User: An exposed isoleucine sits among acidic side chains on a helical face of Methyloceanibacter phosphoribosyl-ATP pyrophosphatase. What suits an antibody Fv there?

Target: MSKNALDRLAATIRERRTEAADKSYTRQLLDDPIKSAKKVGEEGVEVAIAATAQDRNALLQESADLLYHFLVLLESRNIALDEVCEVLEQRMGTSGLARDKGPAG

Starting Fv: VH: QVQLVQSGAEVKKPGSSVKVSCKASGGTLNVFFVSWVRQAPGQGLEYLGEVVALIDITNYNKKFKGRVTITADKSTSTAYMELSSLRSEDTAVYYCARRQPKGNRGSSGIDYWGQGTMVTVSS VL: DVVMTQSPLSLPVTLGQPASISCRSSQSLVDYNGDSLLNWFQQRPGQSPRRLIYKGSYRASGVPDRFSGSGSGTDFTLKISRVEAEDVGVYYCMQSLQRPLTFGQGTKLEIK

The two are predicted to dock like this:
């Protein structure tokens, strides 16, 4: 379910390339990879504040904001989410920190 | 009620540095952004940068990169802005301002301003 | 950087009459959550700025209800329904969507 939401969000962000720039925050970010990168940093700060000084709902909301901006950054640089997932899969297979993947439940 | 109290006016020579303090009373700055904004005489408002004391993270306006240093002391709820290599065009009132984070329905906007610190740069 | 443009820059108004100040941004100020991250401040003569409106239309605590904000995207308006003597000063819009935070040039409101 949650992985499926990220894939759907990535697809939605890609589709928003055709939206009018004066009406679409996503389009504005897609047109400006440097601004998108800065927003990822800024949302990271919001997550850190929420985690250390705010409540669970604030952390959930800011985490969603960070994930959205991260996906926009990837799309602005023509990187598919699956490419990042492949890097993570390789690390899980070669790292002592890898999670036990067990049979899908 | 939160008040932001800044250090007093300064007269400086070109090439020197100035450090302005901003202390909260009646509340804390630690979980907020402390933004620094200046206003040259008869002019508008200009953002210099900001800090979040709780996690010691800063952001600077690129225009001032290399000349501005913003720091904070969590234990005293005090933020500092230092501007180096002063020029006559740096003559301005320098404000600290408390900016809300987005979480918990925060506005991402400024809710309190300090009284301002006049910095005059003259030969 | 996001450019914020105010008009008019000078606004003479008769006491008791309405006033309207326009602010336009070079980019949409609507974030992913649908919030317009546009703020209005009042700076009375000799004083620091004070917050009037946040998120385009929400009045800050302690601000009289004769002040209202409207608009979204790139075009925003601050209205004063009946100007009073204490409303004299300079009004600034500011976007808080991205850094650097940027302000309009200011609108000086004066009583005729």
């Amino acid at each position: 379910m949650s992985k499926n939401a990220l894939d759907r969000l990535a697809a939605t962000i890609r589709e928003r390339r055709t939206e009018a720039a004066d009406k679409s925050y996503t389009r504005q970010l897609l047109d400006d990879p440097i601004k998108s990168a800065k927003k990822v940093g800024e949302e990271g700060v919001e997550v850190a504040i929420a985690a250390t000084a705010q409540d669970r709902n604030a952390l959930l909301q800011e985490s969603a904001d960070l994930l959205y901006h991260f996906l926009v950054l990837l799309e602005s640089r023509n990187i598919a989410l699956d490419e990042v997932c492949e890097v993570l899969e390789q690390r899980m297979g070669t790292s002592g920190l890898a999670r036990d993947k067990g049979p899908a439940g | 009620q939160v008040q932001l109290v800044q250090s007093g006016a300064e007269v400086k020579k070109p090439g020197s540095s100035v450090k302005v303090s901003c202390k909260a009373s009646g509340g804390t700055l630690n979980v907020f952004f402390v933004s620094w904004v200046r206003q040259a005489p008869g002019q508008g408002l200009e953002y210099l940068g900001e800090v979040v004391a709780l996690i010691d993270i800063t952001n600077y306006n690129k225009k001032f990169k290399g000349r501005v240093t913003i720091t904070a002391d969590k234990s005293t709820s005090t933020a500092y802005m230092e501007l180096s290599s002063l020029r006559s065009e740096d003559t301005a009132v320098y404000y600290c301002a408390r900016r809300q984070p987005k979480g918990n329905r925060g506005s991402s906007g400024i809710d309190y301003w300090g009284q301002g610190t006049m910095v005059t740069v003259s030969s | 950087d996001v450019v914020m443009t105010q008009s008019p820059l000078s606004l003479p108004v008769t006491l008791g009459q309405p006033a309207s100040i326009s602010c336009r941004s070079s980019q949409s100020l609507v974030d992913y959550n649908g919030d317009s991250l546009l703020n209005w401040f009042q700076q009375r003569p000799g004083q620091s700025p004070r917050r009037l409106i946040y998120k385009g239309s929400y009045r800050a605590s302690g601000v009289p209800d004769r002040f209202s904000g409207s608009g979204s995207g790139t075009d925003f308006t601050l209205k004063i329904s009946r100007v009073e003597a204490e409303d004299v000063g300079v009004y600034y819009c500011m976007q808080s969507l991205q850094r650097p935070l940027t302000f309009g040039q200011g609108t000086k409101l004066e009583i005729k």

Expert: Every structure here is modelled, and every effect on binding is a computed judgment of that interface, not a measurement. Numbering runs sequentially along each chain. Antibody residues are marked heavy or light, and unmarked ones, like that isoleucine, I49, are the target's.

User: Heavy I57 touches V45, and light Q98 touches K35. Do heavy I to Y at position 57 and light Q to D at position 98 make a better or worse binder?

Expert: A better one, as predicted, and this mutant becomes the working design. Heavy Y57 keeps V45, while light D98 forms salt bridges with K35 and K39. That charge pairing probably helps, though neither mutation is isolated.

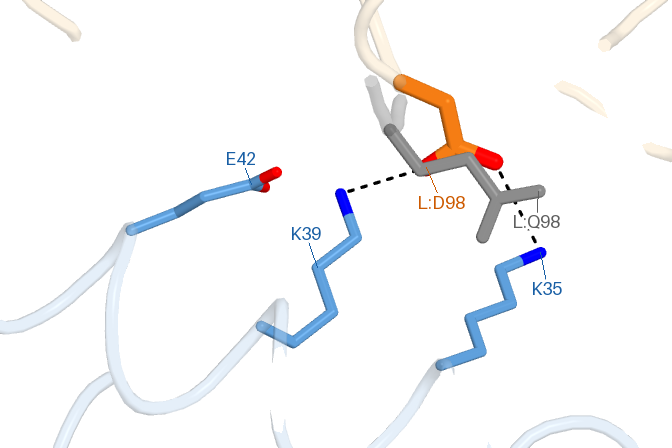
Light Q to D at position 98 near K35 and K39, with the old side chain gray, the new orange and target residues blue. Only one of the repeated predictions is pictured each time, with dashes for its possible hydrogen bonds; the text counts only contacts that most of the models share.

User: Heavy I55 touches V45 and A48, and light Y32 touches Y25 and Y68. Does recognition improve with heavy I to F at position 55, heavy Y to L at 57 and light Y to F at 32?

Expert: No, predicted recognition is about the same, so the working design stays. Heavy F55 trades V45 for I49 and the others keep their partners, suggesting tolerant hydrophobic contacts.

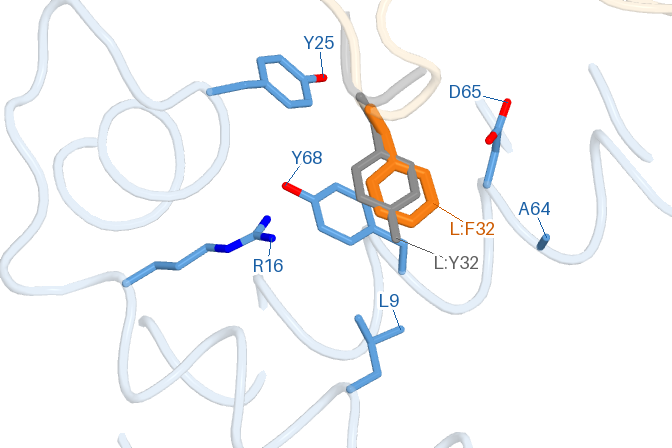
Light Y to F at position 32 near Y25 and Y68.

User: Heavy V31 rests on A53. Label heavy V to N at position 31 with light Y to W at 32 as gain, loss or neutral.

Expert: A predicted gain, carried forward. Heavy N31 keeps A53. Light W32 retains both tyrosines and adds packing and a hydrogen bond with D65, plausibly through its larger ring.

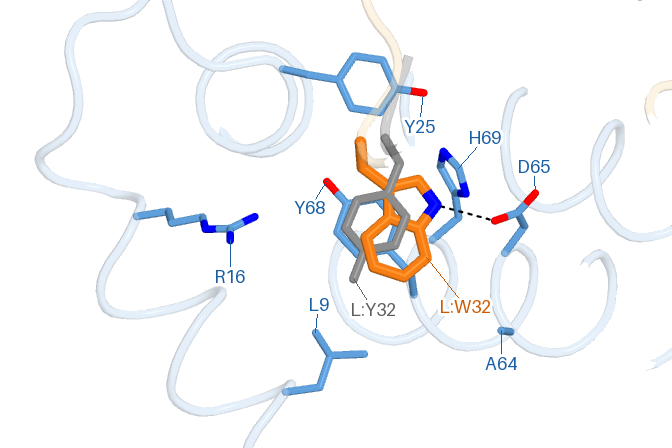
Light Y to W at position 32 near Y25, D65 and Y68.

User: Heavy F33 covers V45, E46 and I49, heavy N104 meets D55, N57 and A58, and light S28 grazes Q28. Evaluate heavy F to L at position 33, heavy N to E at 104, light S to A at 28 and light D to S at 98.

Expert: Predicted affinity decreases, and the mutant is dropped. Heavy L33 keeps only I49, and the other three make glancing contacts. Losing aromatic coverage and the lysine salt bridges probably contributes.

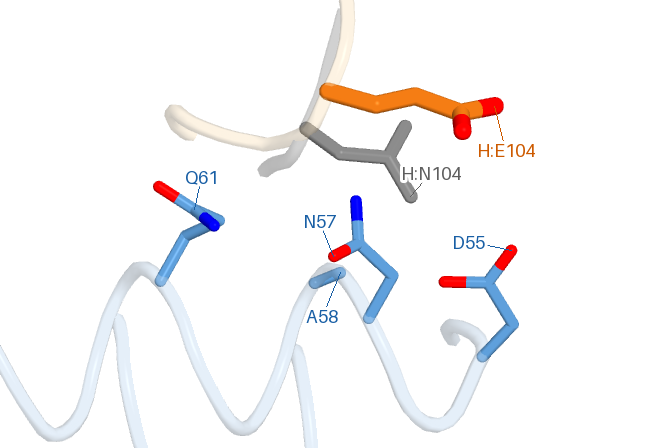
Heavy N to E at position 104 near D55, N57 and A58.

User: Heavy K102 pairs with E43, E62 and D65, and light L97 touches Y25 and K39. Is association disrupted by heavy I to V at position 55, heavy K to N at 102, light W to R at 32 and light L to M at 97?

Expert: No, modelled association is essentially unaffected, and the working design stays. Light M97 keeps both partners, but heavy N102 loses the salt bridges and light R32 approaches the like-charged R16. The contacts don't explain this tolerance.

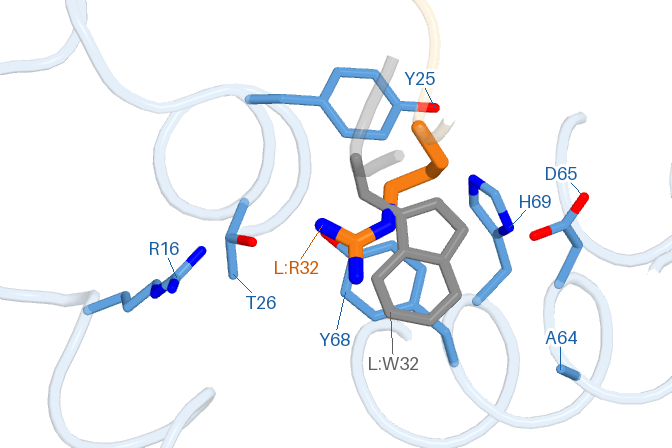
Light W to R at position 32 near R16 and Y68.

User: Heavy G103 makes a backbone hydrogen bond with E62. Is the binder better or worse with heavy Y to M at position 57 and heavy G to K at 103?

Expert: Worse, by prediction, so neither is kept. Heavy M57 adds E42, but heavy K103 loses the backbone bond. Lysine may be too long here, despite its favorable charge.

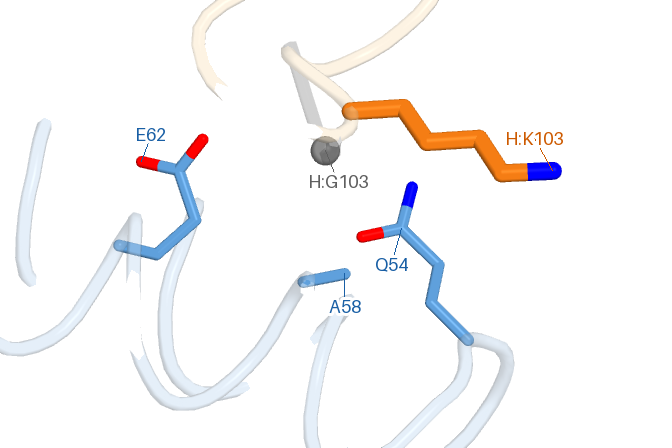
Heavy G to K at position 103 near Q54 and E62.

User: Back at the residues touching I49, D55 and Y68, does recognition improve with heavy F to Y at position 33, heavy N to S at 104 and light W to Y at 32?

Expert: No, computed recognition is comparable, and nothing is adopted. Heavy Y33 gains a hydrogen bond to E46, perhaps offset as heavy S104 disengages and light Y32 loses D65.

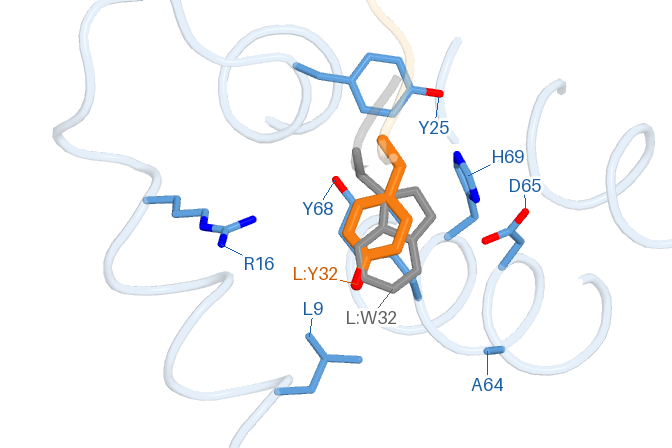
Light W to Y at position 32 near Y25, D65 and Y68.

User: Heavy P101 touches I49, while light V30 and light D31 graze Y25. Gain, loss or neutral for heavy P to I at position 101, light V to L at 30, light D to F at 31 and light W to L at 32?

Expert: A predicted loss, discarded. Heavy I101 and light F31 pack more widely, but light positions 32 and 33 lose their hydrogen bonds to D65. Covering acids with nonpolar groups may be costly.

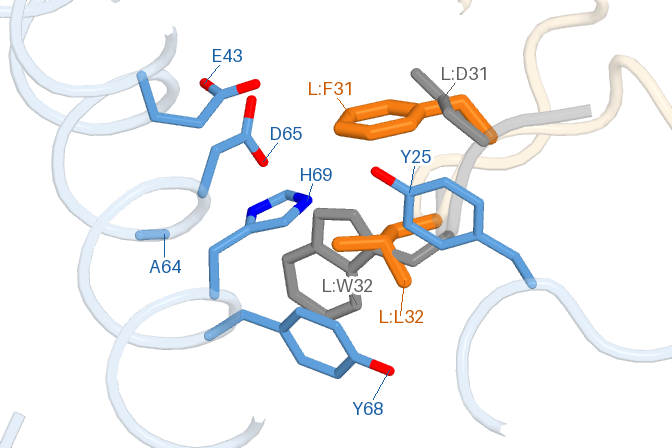
Light W to L at position 32 and D to F at 31 near Y25, D65 and H69.

User: Heavy F32 and heavy V34 make no lasting contact. Evaluate these heavy mutations: F to Y at position 32, V to A at 34, I to V at 55 and G to A at 103.

Expert: Predicted affinity increases, and all four join the working design. Heavy V55 keeps only A48. Heavy A103 preserves the backbone bond and nestles against A58 and E62, so a methyl may fit where lysine doesn't.

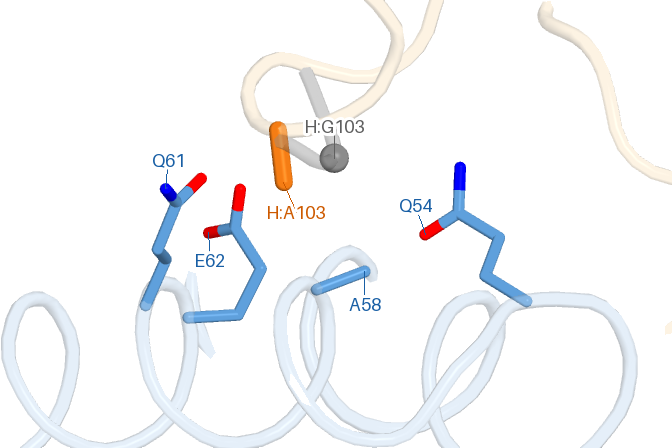
Heavy G to A at position 103 near A58 and E62.

User: Light N33 now just brushes D65. Is association disrupted by heavy N to A at position 31, heavy F to Y at 33, light W to Y at 32 and light N to R at 33?

Expert: No, predicted association holds level, and the working design stays. Light R33 pairs with E62 and D65, and heavy Y33 bonds to E46. Reduced contact from light Y32 and heavy A31 may cancel those additions.

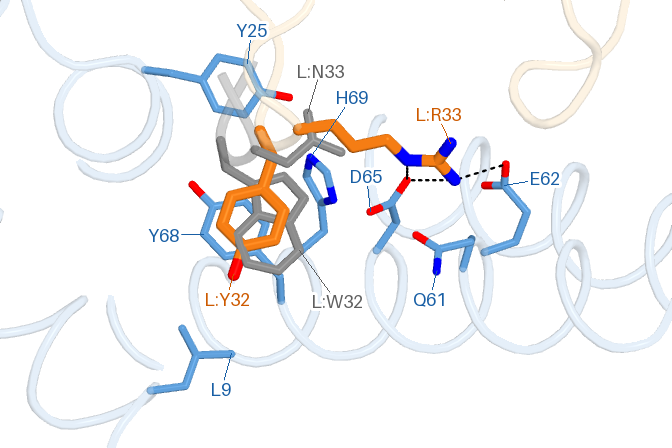
Light W to Y at position 32 and N to R at 33 near E62, D65 and Y68.

User: Heavy R105 and heavy G109 have no stable target partners. Better or worse with heavy F to Y at position 33, heavy R to P at 105, heavy G to S at 109 and light N to I at 33?

Expert: Better, by prediction, and all are kept. Only heavy Y33 makes steady contact, again bonding to E46. It also appears in two neutral mutants, so retaining light W32 or reshaping the loops may matter too.

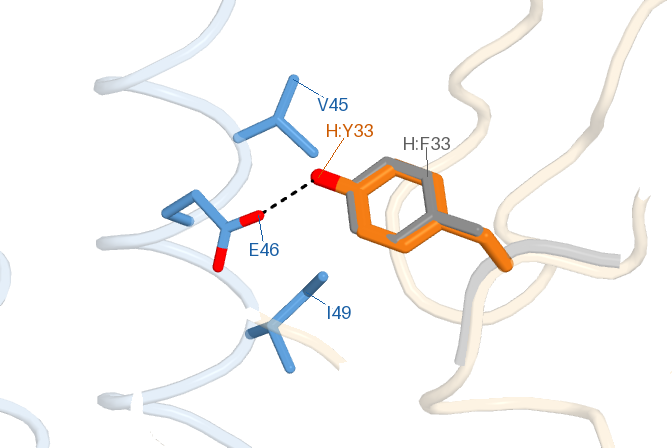
Heavy F to Y at position 33 near V45, E46 and I49.

User: Heavy L54 skims T52 and A53. Does recognition improve with heavy Y to Q at position 33, heavy L to P at 54, heavy P to A at 101 and light L to G at 97?

Expert: No, predicted recognition worsens sharply, and the mutant is dropped. Heavy A101 keeps I49, but heavy Q33 only grazes it, heavy P54 disengages and light G97 loses Y25. Stripping packing from both chains is the likely cause.

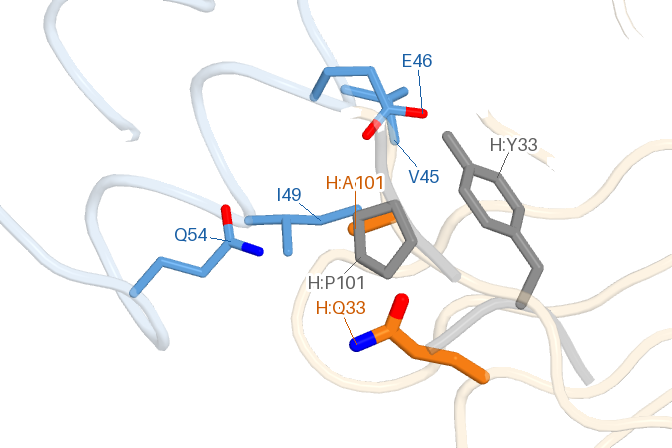
Heavy Y to Q at position 33 and P to A at 101 near V45, E46 and I49.

User: Heavy N31 touches A53, light S28 brushes D22 and Q28, and light L97 rests on Y25. Gain, loss or neutral for heavy N to T at position 31, light S to D at 28 and light L to T at 97?

Expert: A computed loss, not retained. The first two change contacts little, but light T97 loses Y25. Like glycine, threonine probably lacks the reach of leucine or methionine.

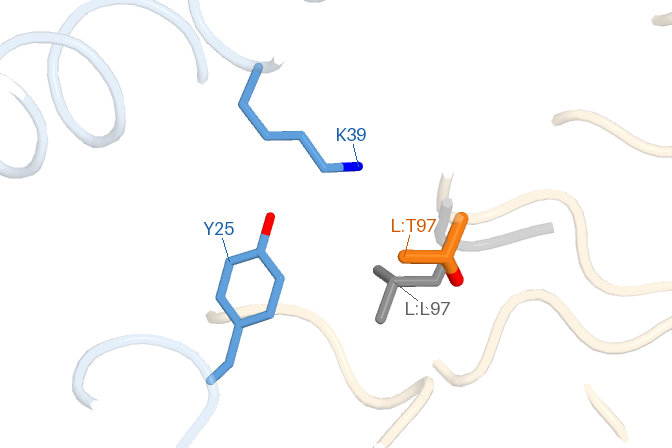
Light L to T at position 97 near Y25 and K39.

User: Heavy V52 touches I49, while light S36 and light L37 lack steady contacts. Evaluate heavy V to S at position 52, light S to N at 36 and light L to W at 37.

Expert: Predicted affinity increases, giving a new working design. Heavy S52 eases off I49 while heavy L54 and heavy V55 close onto it, perhaps because the loop has room to settle. Any effect of the light mutations appears indirect.

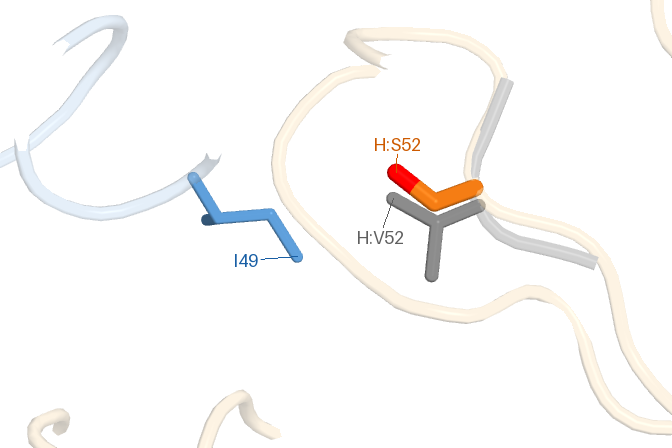
Heavy V to S at position 52 near I49.

User: Heavy Y33 and heavy Y57 share V45, heavy K102 holds its acids, and heavy N104 now bonds to Q54. Do these heavy mutations disrupt association: Y to W at position 33, Y to F at 57, K to I at 102 and N to G at 104?

Expert: Yes, modelled association is severely disrupted, and none is kept. Heavy F57 packs more widely, but heavy W33 loses I49, heavy G104 its hydrogen bond and heavy I102 the salt bridges. Since asparagine is tolerated at heavy 102, a nonpolar group among acids may matter more than lost charge.

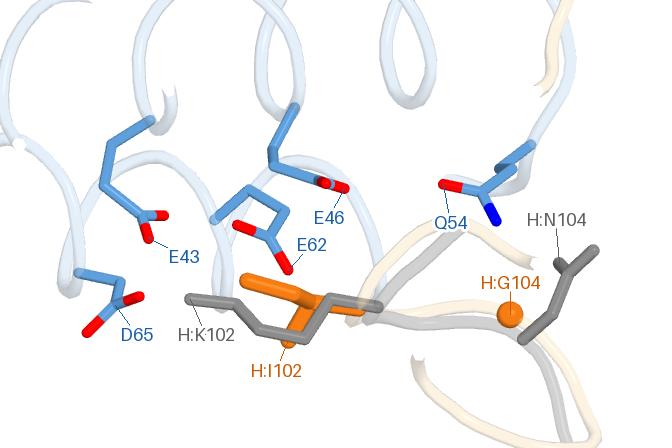
Heavy K to I at position 102 and N to G at 104 near E43, Q54, E62 and D65.

User: Which design is best, and what does this target want?

Expert: The working design that gains heavy S52, light N36 and light W37 is best, predicted to bind far better than the start, with a confidently modelled interface.

Final Fv: VH: QVQLVQSGAEVKKPGSSVKVSCKASGGTLNNYYASWVRQAPGQGLEYLGEVSALVDYTNYNKKFKGRVTITADKSTSTAYMELSSLRSEDTAVYYCARRQPKANPGSSSIDYWGQGTMVTVSS VL: DVVMTQSPLSLPVTLGQPASISCRSSQSLVDWIGDNWLNWFQQRPGQSPRRLIYKGSYRASGVPDRFSGSGSGTDFTLKISRVEAEDVGVYYCMQSLDRPLTFGQGTKLEIK

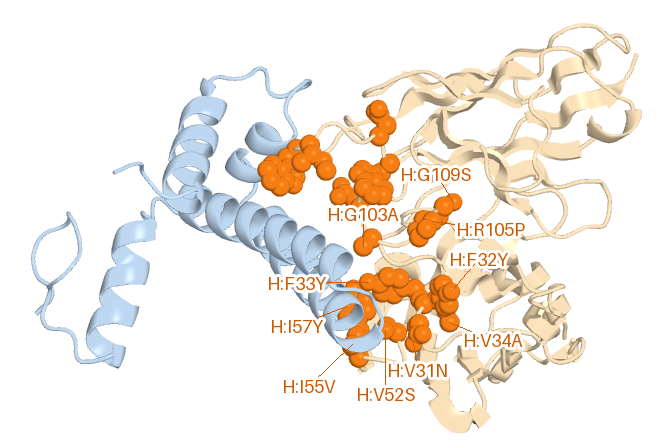
The final complex, with the target pale blue, the binder pale orange and side chains that differ from the start as orange spheres.

Mutations come in groups, so individual preferences are inferred. The predictions favor hydrophobic cover over V45, A48 and I49 from heavy positions 54, 55, 57 and 101, with tyrosine at heavy 33 also bonding to E46. Among the acids, they favor lysine or another polar residue at heavy 102 and a small one, such as alanine, at heavy 103.

On the light chain, they favor tryptophan at 32 against Y25, D65 and Y68, a long nonpolar side chain at 97 for Y25, and aspartate at 98 for K35 and K39, beside light R99 pairing with E42. They disfavor losing the ring at heavy 33, shortening light 97, adding bulk at heavy 103 and replacing the acids' polar partners with hydrophobic groups.